Editing a minibinder against a high-potential iron-sulfur protein

Target, a high-potential iron-sulfur protein from Pseudomonadota: MVSRRNFVKLAAVSASVPLLGQVSLSASAAEKVPADDPAALSLKYVEVASDATRTDKGGVAGADQICGNCRFYADSDTPDWGGCVLFQNRLVAKGGWCVGWVPAT

Starting binder, 72 residues: SPEEIVREFKEVTKEMKDEVKKKVKEKGKKITDDMIDEIFDITEEIVEEKAKEGNAEEGVAVGFKIIAGIVS

The two are predicted to dock like this:
Amino acid sequence: MVSRRNFVKLAAVSASVPLLGQVSLSASAAEKVPADDPAALSLKYVEVASDATRTDKGGVAGADQICGNCRFYADSDTPDWGGCVLFQNRLVAKGGWCVGWVPAT
Amino acid sequence: SPEEIVREFKEVTKEMKDEVKKKVKEKGKKITDDMIDEIFDITEEIVEEKAKEGNAEEGVAVGFKIIAGIVS
């Protein structure tokens, strides 16, 4: 039986190992989170917040929750799209939502 | 077993959280300690929900990808 510590540590290393030979310091436009991204599916990310079932959280009614007022959201040079910490700073729709939403304040 | 995977994920992430906070500060990122705590809680929820669906290993992979994104 594989040790619990060995399995999870191997998974942590695999997720953290950078492809250093291909790393570039050149500026590039951040990409939009694809619909089939495993993190997007796990977080139930939608580009239109009204497509999601949103429960009240942090004193904010579900109907008022969007990426644009989420703690992890940062405005970008792309109008109506911003970087999200949960998606490695890839772009999410400002009017979108996911289950990782937390109030900016 | 899915329950063992969830428990192992929580133990590993508990052990690594302080190092993640340290690396974030060393890199000058604007991610606060409170945000890191919330992100780790979110990853635990992902793993727990995926475990209920029979996909605990996928949940772990997603969780660590999110954490790796904080420090990269």

In the starting model, binder helix 2 lies against target Arg71, Phe72, Leu86, Gly100, Ser42 and Leu43. Helix 3 meets target Pro38, Ala39, Leu86 and Gln88, and helices 1 and 3 touch the target's N-terminal stretch. All structures and binding changes here are computed, with none measured in the lab. Every edit is to the binder, and each variant is compared with the parent, the best design so far.

1. Q: Phe64, on helix 3, packs against target Val8, Ala11, Ala12 and Ala15. Is Phe64Met predicted to engage the target more strongly?

A: No, about as strongly, so the parent stays. Met64 only grazes target Ala12 and Ala15, which suggests that the ring's packing contributes little.

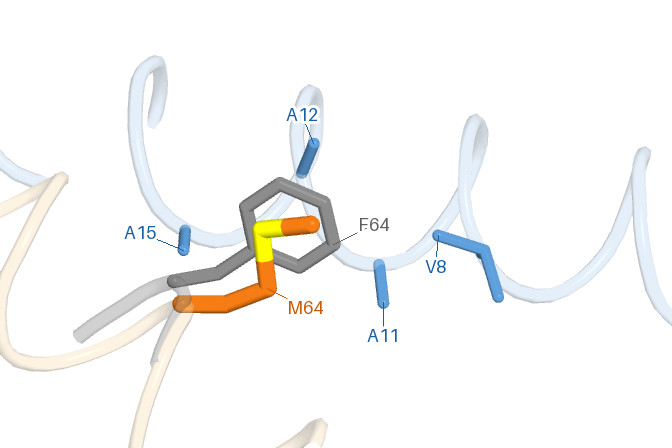
Phe64Met by target Val8, Ala11, Ala12 and Ala15, with the old side chain gray, the new one orange and target residues blue. Each close-up shows one of several predicted models, with close polar atoms joined by dashes; some don't hold up in repeat predictions, and the text doesn't count them.

2. Q: Glu8, on helix 1, rests on target Arg4 and Val8, and Ile39, on helix 2, on target Phe72 and Leu86. Is Glu8Asp with Ile39Asn a predicted gain, a loss or neutral?

A: A large loss, and the variant is dropped. The model finds no reliable binding arrangement. A polar amide probably suits the hydrophobic Phe72 and Leu86 poorly, though neither edit is tested alone.

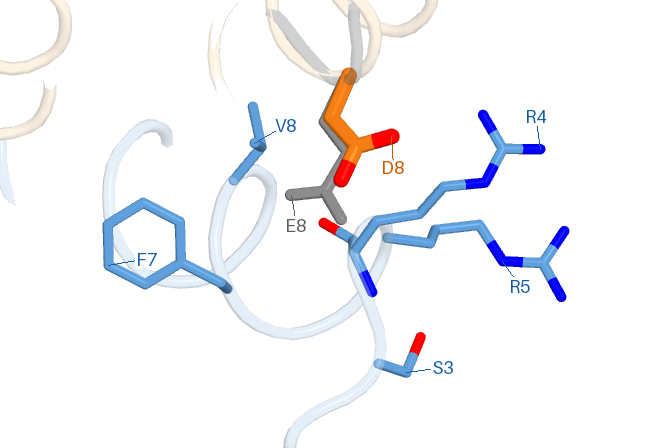
Glu8Asp, overlaid on the parent's pose, near target Arg4, Phe7 and Val8.

3. Q: Glu8 touches target Arg4 and Val8, Phe64 the N-terminal alanines and Val8, and Met35, on helix 2, target Arg71 and Phe72. Is Glu8Trp with Met35Asp and Phe64Leu worth pursuing for predicted binding?

A: No, it is predicted to bind worse and is set aside. The binder shifts, Trp8 and Leu64 find no lasting partner, and Asp35 keeps only target Phe72. A short, charged side chain may cover that ring less well than methionine, but the three edits cannot be separated.

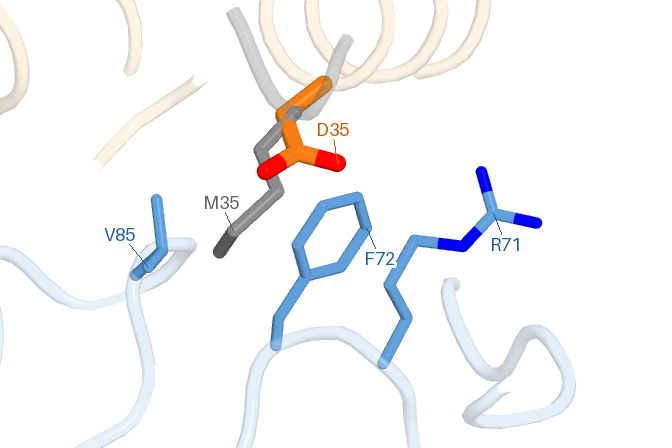
Met35Asp beside target Arg71, Phe72 and Val85.

4. Q: Glu8 and Val12, on helix 1, both touch target Val8, while Ile42, on helix 2, sits against target Phe72, Leu86 and Gly100. What are Glu8Phe, Val12Tyr and Ile42Tyr together likely to do to modelled binding?

A: Likely diminish it greatly, so the parent stays. No dependable placement emerges. Tyrosine may be too bulky for the space Ile42 fills, although the other edits could contribute.

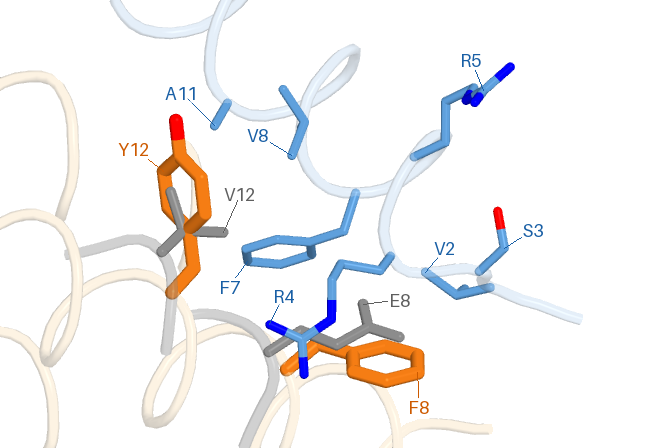
Glu8Phe and Val12Tyr near target Arg4, Phe7, Val8 and Ala11.

5. Q: Val62, on helix 3, packs against target Pro38 and Ala39. Does Val62Ala enhance predicted binding?

A: No, it reduces it and is not kept. Ala62 only brushes target Pro38, Ala39 and Ser42, and binder Glu8 loses target Val8. Valine's two extra methyl groups probably provide nonpolar packing that alanine cannot.

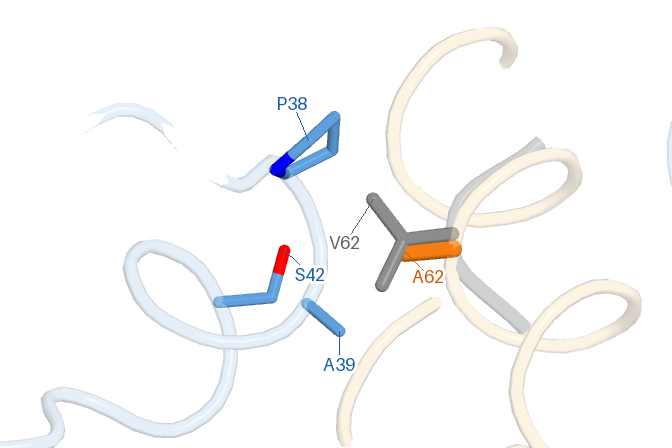
Val62Ala facing target Pro38, Ala39 and Ser42.

6. Q: Glu8 lies on target Arg4 and Val8, and Ile66, on helix 3, on target Leu86. Are Glu8Ala and Ile66Met expected to let the binder engage more strongly?

A: No, about as strongly, and the parent stands. Met66 still covers target Leu86, apparently an adequate hydrophobic substitute. The binder shifts, Ala8 skims target Asn6, Phe7 and Leu10, and several N-terminal contacts disappear without evident cost.

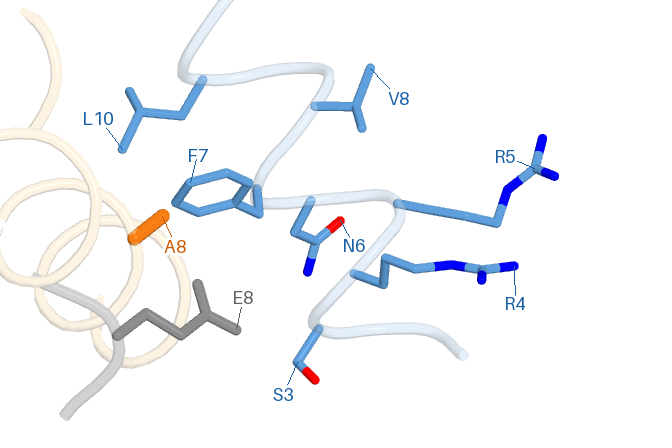
Glu8Ala near target Arg4, Asn6, Phe7, Val8 and Leu10.

7. Q: Glu8 and Phe64 contact the target's N-terminal stretch. Lys65, on helix 3, touches target Gln88 and lies near the like-charged Arg90. Is Glu8Phe with Phe64Leu and Lys65Asn a predicted gain, a loss or neutral?

A: Neutral, so nothing carries forward. In a shifted pose, Phe8 meets target Leu10, Leu64 has no stable partner, and Asn65 grazes target Ser24 and Gln88. Tolerance of Phe8 here points toward the tyrosines as the trouble in variant 4.

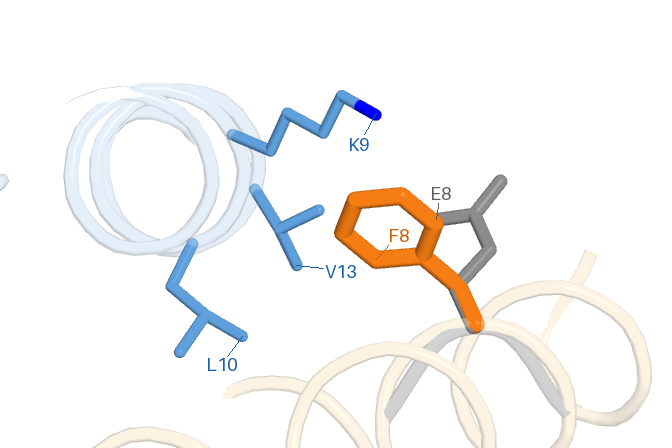
Glu8Phe, with the parent overlaid on the new pose, near target Lys9, Leu10 and Val13.

8. Q: Glu38, on helix 2, forms a salt bridge with target Arg71. Is Glu38Gln worth pursuing for predicted binding?

A: Yes, it is predicted to bind better and becomes the parent. Gln38 hydrogen-bonds to target Arg71 and packs against it, while binder Asp34 takes up the salt bridge. The neutral amide seems to let the arginine pair with that neighboring acid, so it is held by both residues.

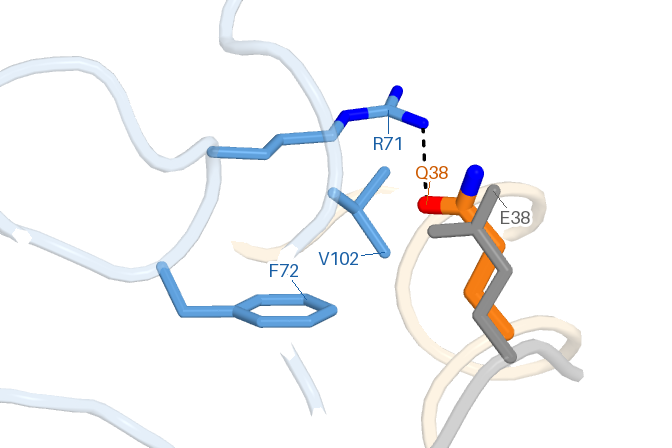
Glu38Gln beside target Arg71, Phe72 and Val102.

9. Q: Lys65 still rests on target Gln88, close to the positive Arg90. What is Lys65Asn alone likely to do to modelled binding?

A: Likely nothing, and the parent stays. Asn65 makes a backbone hydrogen bond with target Gln88, and the binder shifts, losing contact with target Phe7 and Val8. Any repulsion from Arg90 appears minor, or its relief is offset.

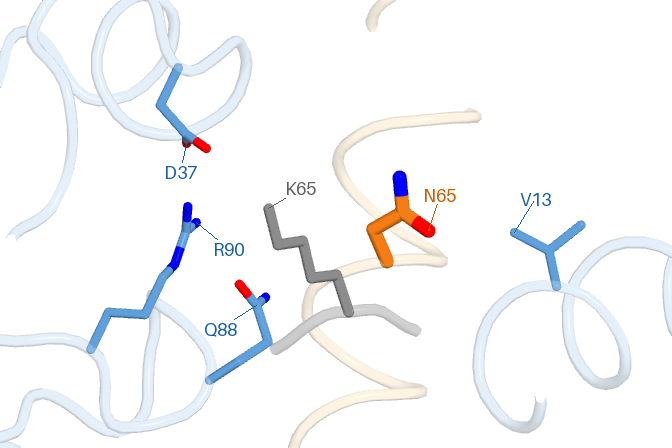
Lys65Asn near target Asp37, Gln88 and Arg90.

10. Q: Glu4, on helix 1, forms a salt bridge with target Arg4. Phe64 packs on target Val8 and the nearby alanines, and Ala68, on helix 3, brushes target Ala15. Do Glu4Leu, Phe64Leu and Ala68Glu enhance predicted binding?

A: No, it is essentially unaltered, and the edits are left behind. The pose moves, Leu4 and Glu68 have no consistent partners, and Leu64 just reaches target Ser14. Even this salt bridge to the N-terminal stretch seems dispensable.

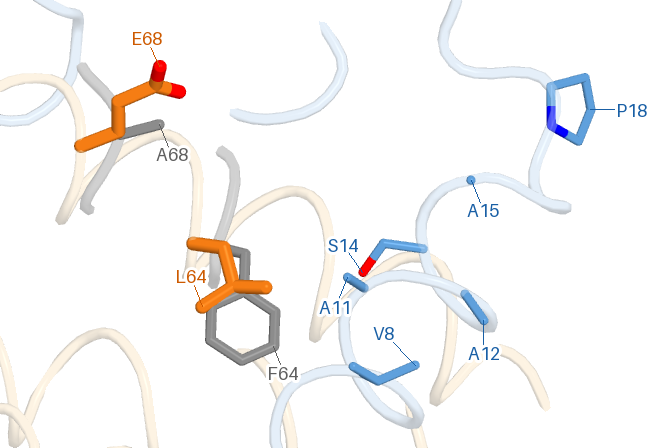
Phe64Leu and Ala68Glu near target Val8, Ala11, Ala12, Ser14 and Ala15.

11. Q: Glu45, on helix 2, has no regular contact with the target. Is Glu45Ser predicted to strengthen engagement?

A: No, it binds about as strongly in the model, and the parent stands. Ser45 has no partner either, which probably explains the indifference.

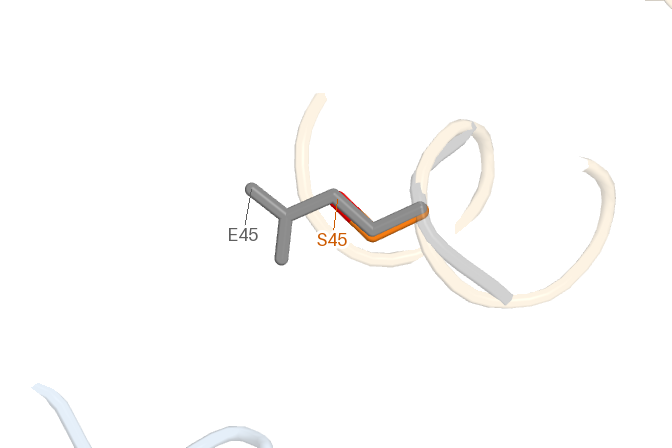
Glu45Ser, with no target residue close enough to draw.

12. Q: Val71, at the end of helix 3, packs against target Leu19. Is Val71Pro a predicted gain, a loss or neutral?

A: Neutral, and it is not kept. Pro71 grazes target Val85, while binder Lys65 gains a salt bridge to target Asp37 and a backbone hydrogen bond to target Gln88. Proline disrupts helices but probably disturbs little so near the chain's end.

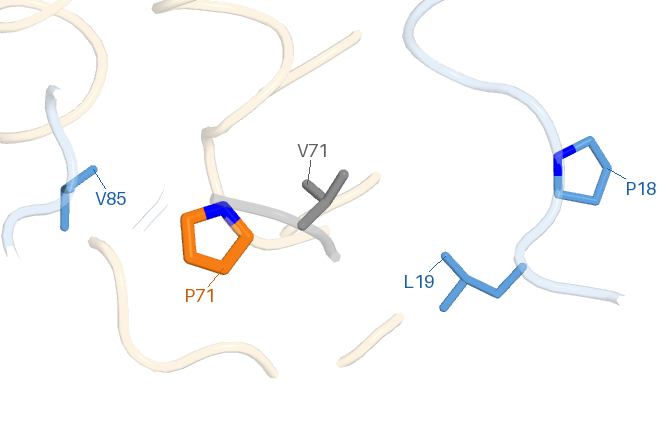
Val71Pro near target Pro18, Leu19 and Val85.

13. Q: Lys50, on helix 2, now only skims target Ser42, as Ile70, on helix 3, does target Val85. Is Lys50His with Ile70Leu worth pursuing for predicted binding?

A: Yes, it is predicted to bind better and becomes the parent. His50 hydrogen-bonds to target Ser42, while Leu70's contact with target Val85 remains slight. The less flexible histidine, paired with a small polar residue, is the likelier contributor, though it is not tested alone.

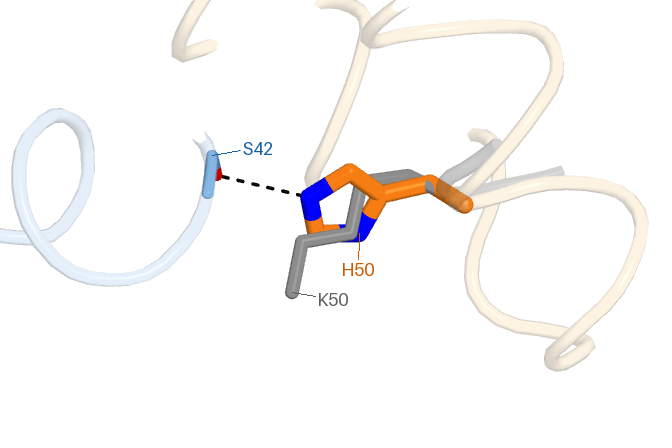
Lys50His beside target Ser42.

14. Q: In this parent, Lys65 forms a salt bridge with target Asp37 and touches target Gln88, still near Arg90. What is Lys65Asn likely to do to modelled binding here?

A: Likely nothing, so lysine stays. Asn65 lightly touches target Leu20 and Gln88. Losing the attraction to Asp37 may be balanced by losing the repulsion from Arg90, or both may be weak.

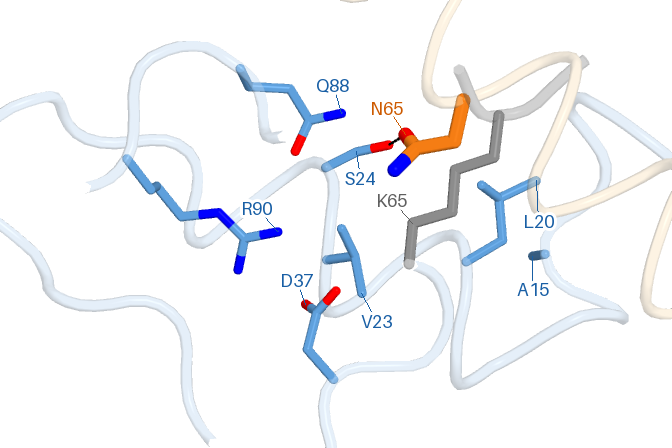
Lys65Asn near target Leu20, Asp37, Gln88 and Arg90.

15. Q: Glu4 and, on helix 3, Asn55 have no lasting target contacts in this parent, while Phe64 packs on target Val8, Ala11 and Ala12. Do Glu4Asp, Asn55Thr and Phe64Trp enhance predicted binding?

A: Yes, they enhance it, and all three carry forward. The binder shifts, yet none of the new side chains holds a target contact. The contacts do not explain the gain, and no single edit can be credited.

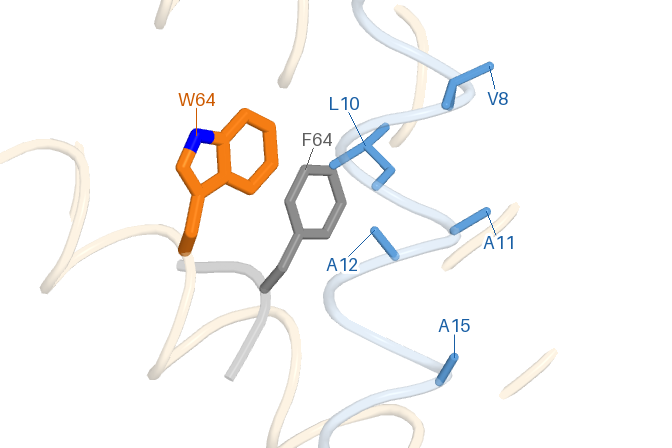
Phe64Trp near target Val8, Leu10, Ala11, Ala12 and Ala15.

16. Q: Glu15, on helix 1, has no steady partner, Ile46, on helix 2, packs against target Leu43, and Leu70 brushes target Val85. Are Glu15Asp, Ile46Val and Leu70Met expected to let the binder engage more strongly?

A: No, about as strongly, and the parent stays. Val46 still covers target Leu43, Met70 skims target Val85, and Asp15 remains unpartnered. These conservative edits seem to preserve the chemistry that matters.

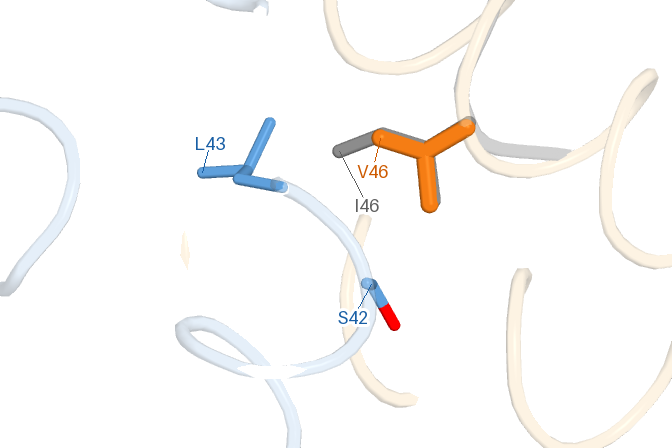
Ile46Val beside target Ser42 and Leu43.

The best design is variant 15, carrying Glu4Asp, Glu38Gln, Lys50His, Asn55Thr, Phe64Trp and Ile70Leu. It is predicted to bind far better than the starting binder, with a confidently modelled interface.

Final binder: SPEDIVREFKEVTKEMKDEVKKKVKEKGKKITDDMIDQIFDITEEIVEEHAKEGTAEEGVAVGWKIIAGLVS

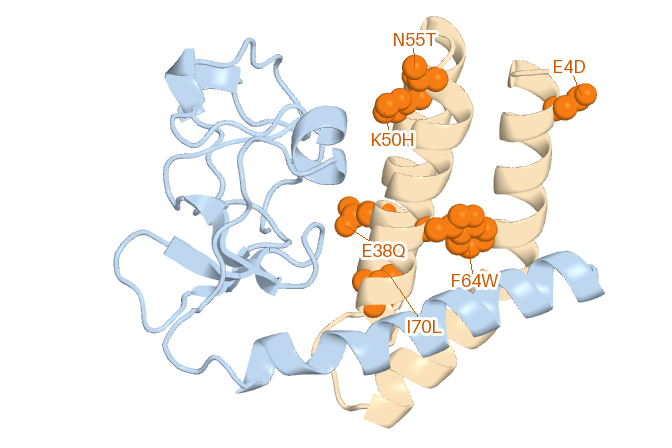
The final complex, with the target pale blue, the binder pale orange and side chains that differ from the start as orange spheres.

The predictions favor an interface carried by binder helices 2 and 3. At its center, hydrophobic Met35, Ile39, Ile42 and Ile66 cover target Phe72, Leu86 and Gly100. Beside them, Val62 packs on target Pro38, Ala39 and Ser42, and Ile46 on target Leu43. Methionine at 66 and valine at 46 appear acceptable. Around the edge, the models favor a neutral amide at 38 and an acid at 34 for target Arg71, and a hydrogen-bonding histidine at 50 for target Ser42. Binder position 65 takes lysine or asparagine about equally well.

The predictions argue against shrinking Val62 to alanine. Less directly, since those edits come in combinations, they argue against an acid at 35, a polar side chain at 39 and a bulky aromatic at 42. They give little reason to pursue the target's N-terminal stretch, whose contacts come and go and are absent from the final interface.